The target is a bacterial PRC-barrel domain-containing protein: MKTLTETGLRKQAQRFADSISHASYDNEETQKTIQIFNSIVENDSVKIYVFFDDSIIGSVSNVKLIDKDGDIVAVTDRAFIKPREKGLYIAFKYKYAEMEVENIESL

The starting design is a 75-residue minibinder: GVEAIYVSRDGTLEIYDDPDDDDPDGERYARYNVAPSDDLARLARAAIRVGSKVDLLDPADADEVLAEIRAELAQ

Computed backbone of the complex, before any changes:
């Protein structure tokens, strides 16, 4: 039986969003930082957006979310190409859920 | 997961999502000439506004424009 309410899950999602200070990434072979562009919390989900405009061109990789303590809390090892004529959002998307331990092998 | 969203100047969205389940080569792709949600529509408009303004402004003015756009998105 699940005991977390919708409010409880939403507050966890909101706490995650509120904890993020900025992002870091590699552009080609240079490590850079960038502010979070926007955060959206809806019900039990959170989306953190980093936006790359034409001031950044080429390979964007190793995008990491950095929290207010300076810790890396999310990372993708995927690489993306930022072209000149398109804006690029990288969205970190999470949904919070209570996992019932009805079946031990599910852990 | 992580999703990459490319926004063309005409508002077209190309969305690349993480690979699904047991198909690691199965990258999900979707293209929208019209944004499929209000949130994506606002992000598309923001990307177009930033692109058109950042190309024309020096860096100090660009920071102010970006702050204005972020404030609009927070509504």
């Amino acid at each position: 039986m699940k005991t977390l309410t919708e409010t409880g899950l939403r507050k966890q999602a909101q706490r995650f969003a509120d904890s993020i200070s900025h992002a870091s990434y590699d552009n080609e072979e240079t490590q850079k930082t960038i502010q979070i562009f926007n955060s959206i919390v809806e019900n039990d989900s959170v989306k953190i957006y980093v936006f790359f405009d034409d001031s950044i061109i080429g390979s964007v990789s190793n995008v990491k979310l950095i929290d207010k303590d300076g810790d890396i809390v999310a990372v993708t090892d995927r690489a993306f190409i930022k072209p000149r004529e398109k804006g690029l959002y990288i969205a970190f998307k999470y949904k919070y859920a209570e996992m019932e331990v009805e079946n031990i092998e599910s852990l | 997961g992580v999703e990459a969203i490319y926004v063309s100047r005409d508002g077209t969205l190309e969305i690349y999502d993480d690979p699904d389940d047991d198909d690691p080569d199965g990258e999900r792709y979707a293209r929208y000439n019209v944004a499929p949600s209000d949130d994506l529509a606002r992000l598309a408009r923001a990307a177009i506004r930033v692109g058109s303004k950042v190309d024309l402004l020096d860096p100090a003015d660009a920071d102010e424009v970006l702050a204005e756009i972020r404030a609009e998105l927070a509504q």

The site centres on a target strand running from G87 to K93. The binder's first strand pairs with it through backbone hydrogen bonds from G1, E3, I5 and V7, while the binder's first helix lies against an aromatic patch formed by target F37, Y49, F51 and Y89. Salt bridges to target D54, R78, K86 and K93 surround this core. All structures and binding outcomes here are computed, and none has been measured. Each trial makes one mutation in the parent, the best design so far.

Trial 1 alters the binder by N33R, and its predicted grip on the target tightens. Neither side chain at this third-strand position touches the target steadily, so direct contact does not explain the gain. The pose shifts, however: binder V7, L40 and A41 now pack against target G87, K86 and F37 respectively, and binder D39 no longer sits near the like charge of target E42. Some packing on target T76 and Y49 is lost. The N33R design becomes the parent.

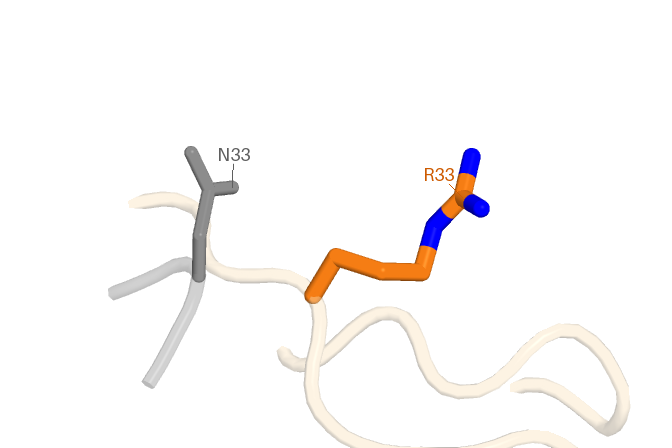
N33R, with no target residue near enough to draw; close-ups show the old side chain in gray, the new one in orange and target residues in blue. Each close-up shows one of several predicted models, with close polar atoms joined by dashes; the text goes by what most predictions agree on, which may be fewer bonds.

In trial 2, V2A leaves the design a far weaker binder in the prediction. In the first strand, V2 rests on target F92, whereas alanine only grazes it and nearby T76, I90 and A91. The valine probably anchors this end of the paired strands, helped by its greater preference for strand structure.

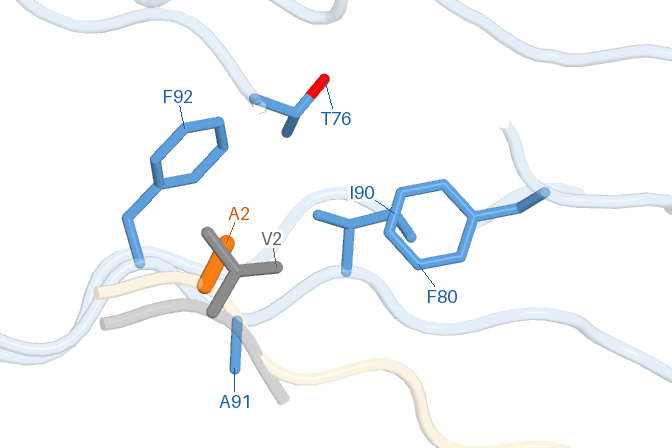
V2A beside target T76, F80, I90, A91 and F92.

Once A35F is introduced in trial 3, the binder is expected to bind more loosely. This loop position has no lasting target contact in either form. Elsewhere, binder I48 and G51 gain backbone hydrogen bonds, while V7, L40 and R45 each lose a contact, suggesting an indirect cost.

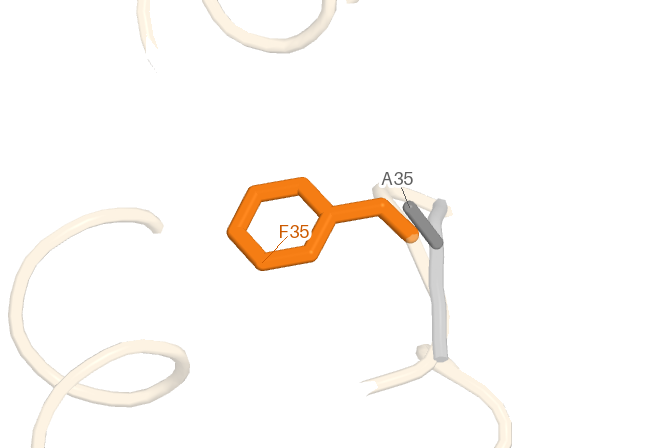
A35F, with no target residue close enough to show.

Trial 4 changes the binder by A41E, and its modelled grip stays about as it was. In the first helix, glutamate packs on target F37 and F51 as alanine does. It also brings a negative charge near target D53, with no evident net penalty. A tie does not replace the parent, so A41 stays.

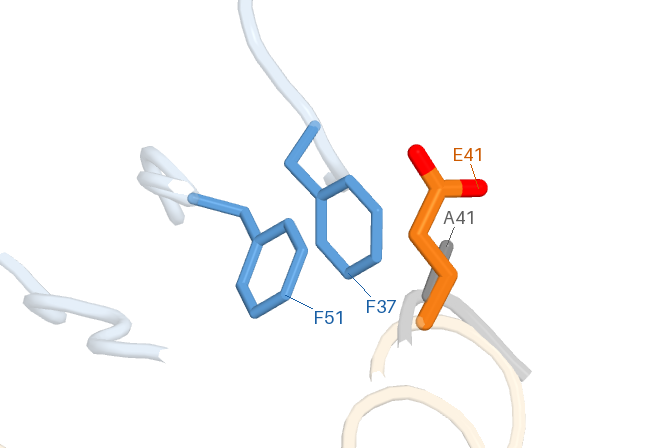
A41E with target F37 and F51.

A4L, in trial 5, makes for a weaker predicted binder. In the first strand, A4 touches target F80, and leucine reaches I90 as well. Yet binder V2 loses its packing on target F92, and binder E3 its salt bridge to K93, forming one with K47 instead. The added bulk may unseat its neighbours.

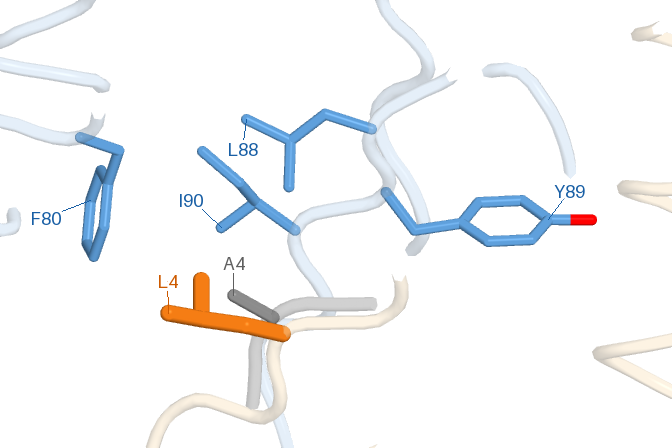
A4L with target F80, L88, Y89 and I90.

With D22E in place in trial 6, the binder is computed to bind much as before. The mutation lengthens a loop side chain and keeps its charge, and neither version holds on to the target. Binder E27 gains a salt bridge to target R78 without clear benefit, and the parent stands.

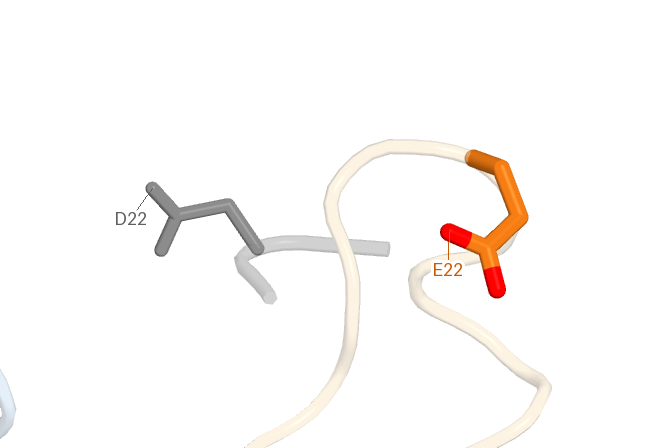
D22E, with the old binder laid onto the new pose and no target residue in range.

Trial 7 substitutes L40Y, and the predicted grip loosens. In the first helix, L40 packs only on target K86. Tyrosine also touches F51, D53, D54, E85 and G87 and hydrogen-bonds to D54, but farther along the helix, binder R45 and A47 lose contacts with target F37 and Y89. The ring may win its new contacts at the expense of the helix's overall fit.

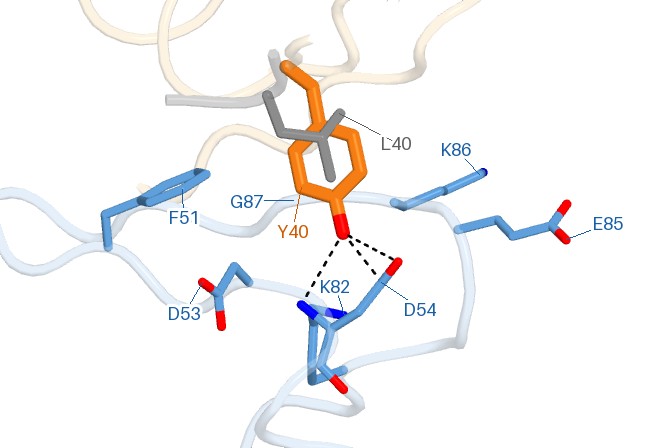
L40Y among target F51, D53, D54, E85, K86 and G87.

In trial 8, A44I yields a far weaker binder by prediction. From the first helix, both side chains meet target F37, F51 and Y89, but with isoleucine, binder A41 and R45 lose contacts with F37, and binder S52 loses its backbone hydrogen bond to K47. Alanine probably lets the helix lie closer to the aromatic patch than a larger residue can.

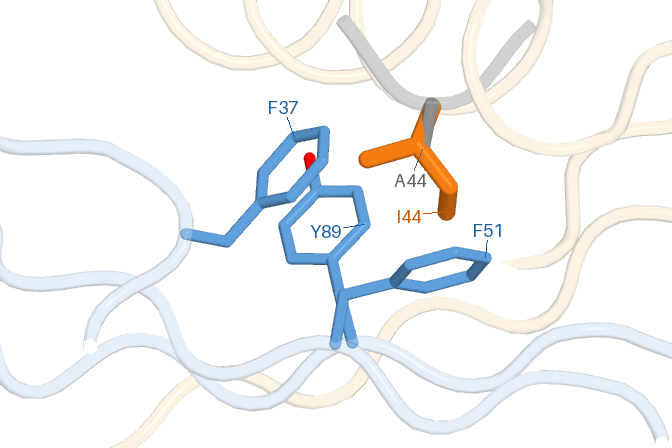
A44I against target F37, F51 and Y89.

When trial 9 brings in L40H, the modelled binder holds the target more loosely. Histidine keeps leucine's contact with target K86, but binder V7 comes off Y89, and binder A41 and R45 lose contacts with F37. As with tyrosine, a flat ring seems to fit less well than leucine's branched chain.

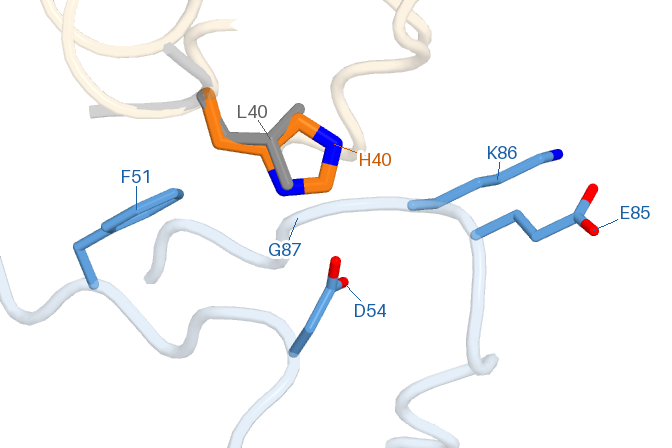
L40H with target F51, D54, E85, K86 and G87.

Trial 10 alters the binder by A44L, loosening its computed grip. Leucine meets the same target rings as alanine, F37, F51 and Y89, while binder V7, L40 and A41 lose packing. The penalty is smaller than for isoleucine, so shape may matter, but both results point to limited room.

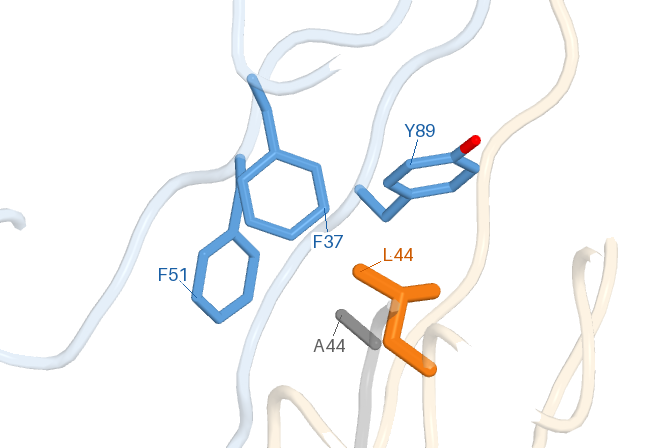
A44L against target F37, F51 and Y89.

R45V, in trial 11, leaves a far weaker predicted binder. From the first helix, R45 packs on target F37 and hydrogen-bonds to its backbone, and the short valine does neither. New salt bridges from binder D55 to target K47 and K93 do not compensate. Arginine's reach probably matters, and valine is also less suited to a helix.

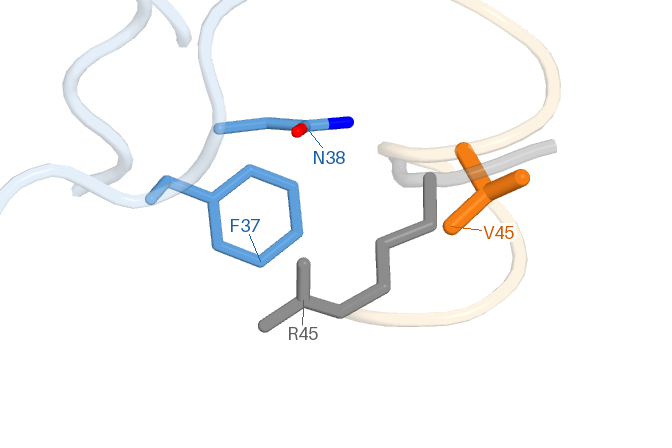
R45V near target F37 and N38.

Once Y6G is made in trial 12, the binder is expected to bind less tightly. In the first strand, Y6 packs against target P83, K86 and L88 and hydrogen-bonds to the backbone of I81. Glycine merely brushes G87 and L88. The missing side chain is the likely cause, perhaps along with a more flexible strand.

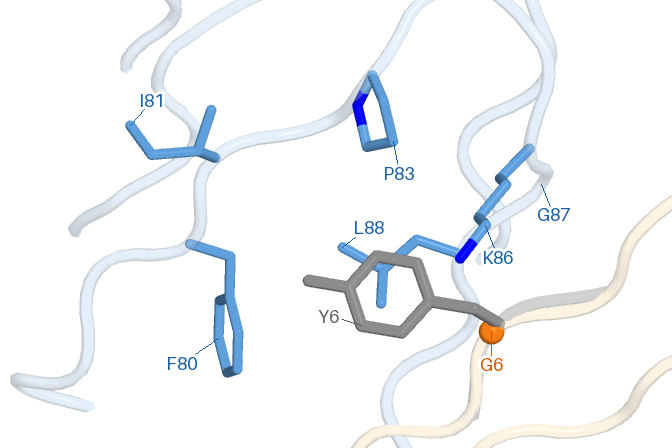
Y6G with target F80, I81, P83, K86, G87 and L88.

Trial 13 changes the binder by I5V, and the predicted grip tightens. Valine, one carbon smaller, keeps both the backbone pairing and the packing with target Y89. A backbone hydrogen bond to target K47 passes from binder S52 to G51, and binder R45 loses its hydrogen bond to F37, which therefore seems dispensable. The first strand may fit more snugly, though the contacts give no clear reason. The parent now carries N33R and I5V.

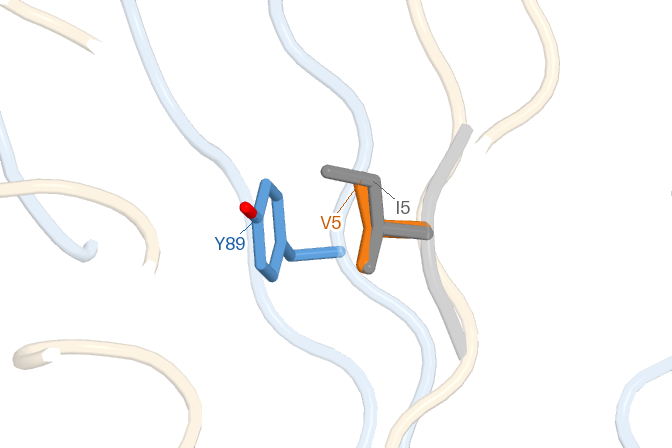
I5V beside target Y89.

In trial 14, P59W leaves the design about as good a binder in the model. Neither proline nor tryptophan engages the target steadily from this loop, which probably explains why so large a change matters so little. The mutation is not kept.

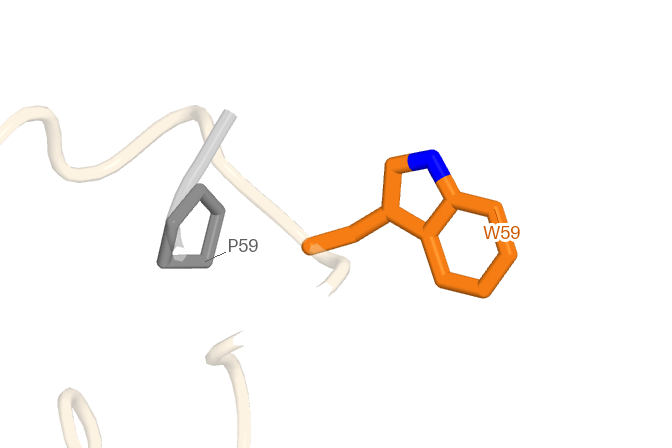
P59W, with the old binder laid onto the new pose and no target residue near enough to draw.

With L40F in trial 15, the binder is predicted to bind more loosely. Phenylalanine adds target F51, D54 and G87 to leucine's contact with K86, while binder A41 loses its packing on F51. Tyrosine, histidine and phenylalanine all fall short here, suggesting that ring shape matters more than polarity.

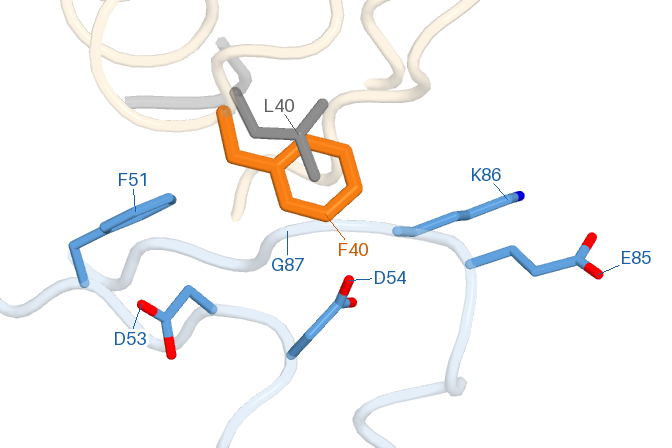
L40F among target F51, D53, D54, E85, K86 and G87.

Trial 16 substitutes I48S, and the computed grip is roughly unchanged. In the first helix, I48 spreads over target F37, N38, I40, Y49 and Y89. Serine packs only on the two tyrosines but forms hydrogen bonds with N38 and, through its backbone, Y49. Binder R45 also regains its hydrogen bond to target F37. These polar contacts may offset the lost packing, and the parent keeps I48.

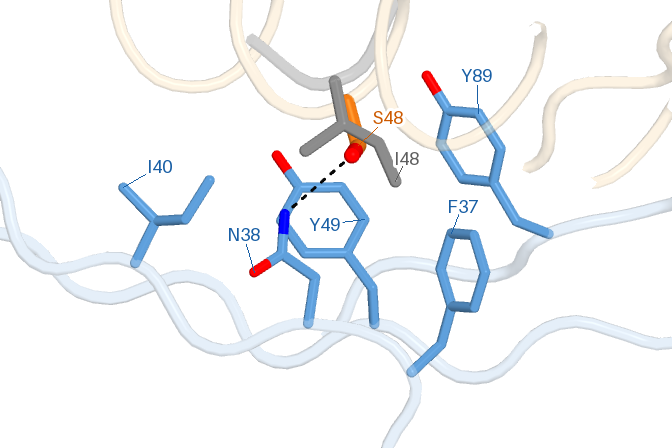
I48S with target F37, N38, I40, Y49 and Y89.

The best design carries N33R and I5V and is predicted to bind far better than the start: GVEAVYVSRDGTLEIYDDPDDDDPDGERYARYRVAPSDDLARLARAAIRVGSKVDLLDPADADEVLAEIRAELAQ

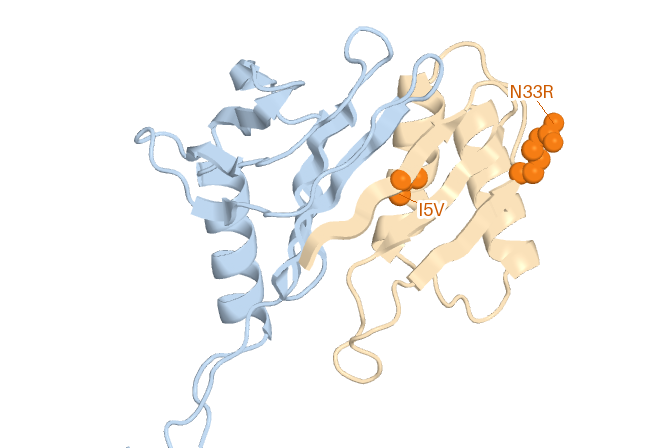
The final complex, with the target pale blue, the binder pale orange and the changed side chains, V5 and R33, as orange spheres.

Against this target, the predictions favor a binder strand paired with target G87 to K93. It does best with valine at position 2 against target F92, a small alanine at 4 against F80, valine over isoleucine at 5 against Y89, and tyrosine at 6 reaching the loop around P83. Salt bridges from binder E3, R9, E14, D17 and D18 flank the strand, though no trial mutates them. Arginine at 33 is favored too, apparently indirectly.

On the helix covering target F37, F51 and Y89, the predictions favor leucine at 40, alanine at 44 and the long arginine at 45, while 41 tolerates glutamate and 48 serine. They disfavor rings at 40, phenylalanine at 35, added bulk at 4 or 44, and cutting back the side chains at 2, 6 or 45. A larger residue that touches more of the target can still lower predicted binding, so its new contacts need weighing against what its neighbours lose.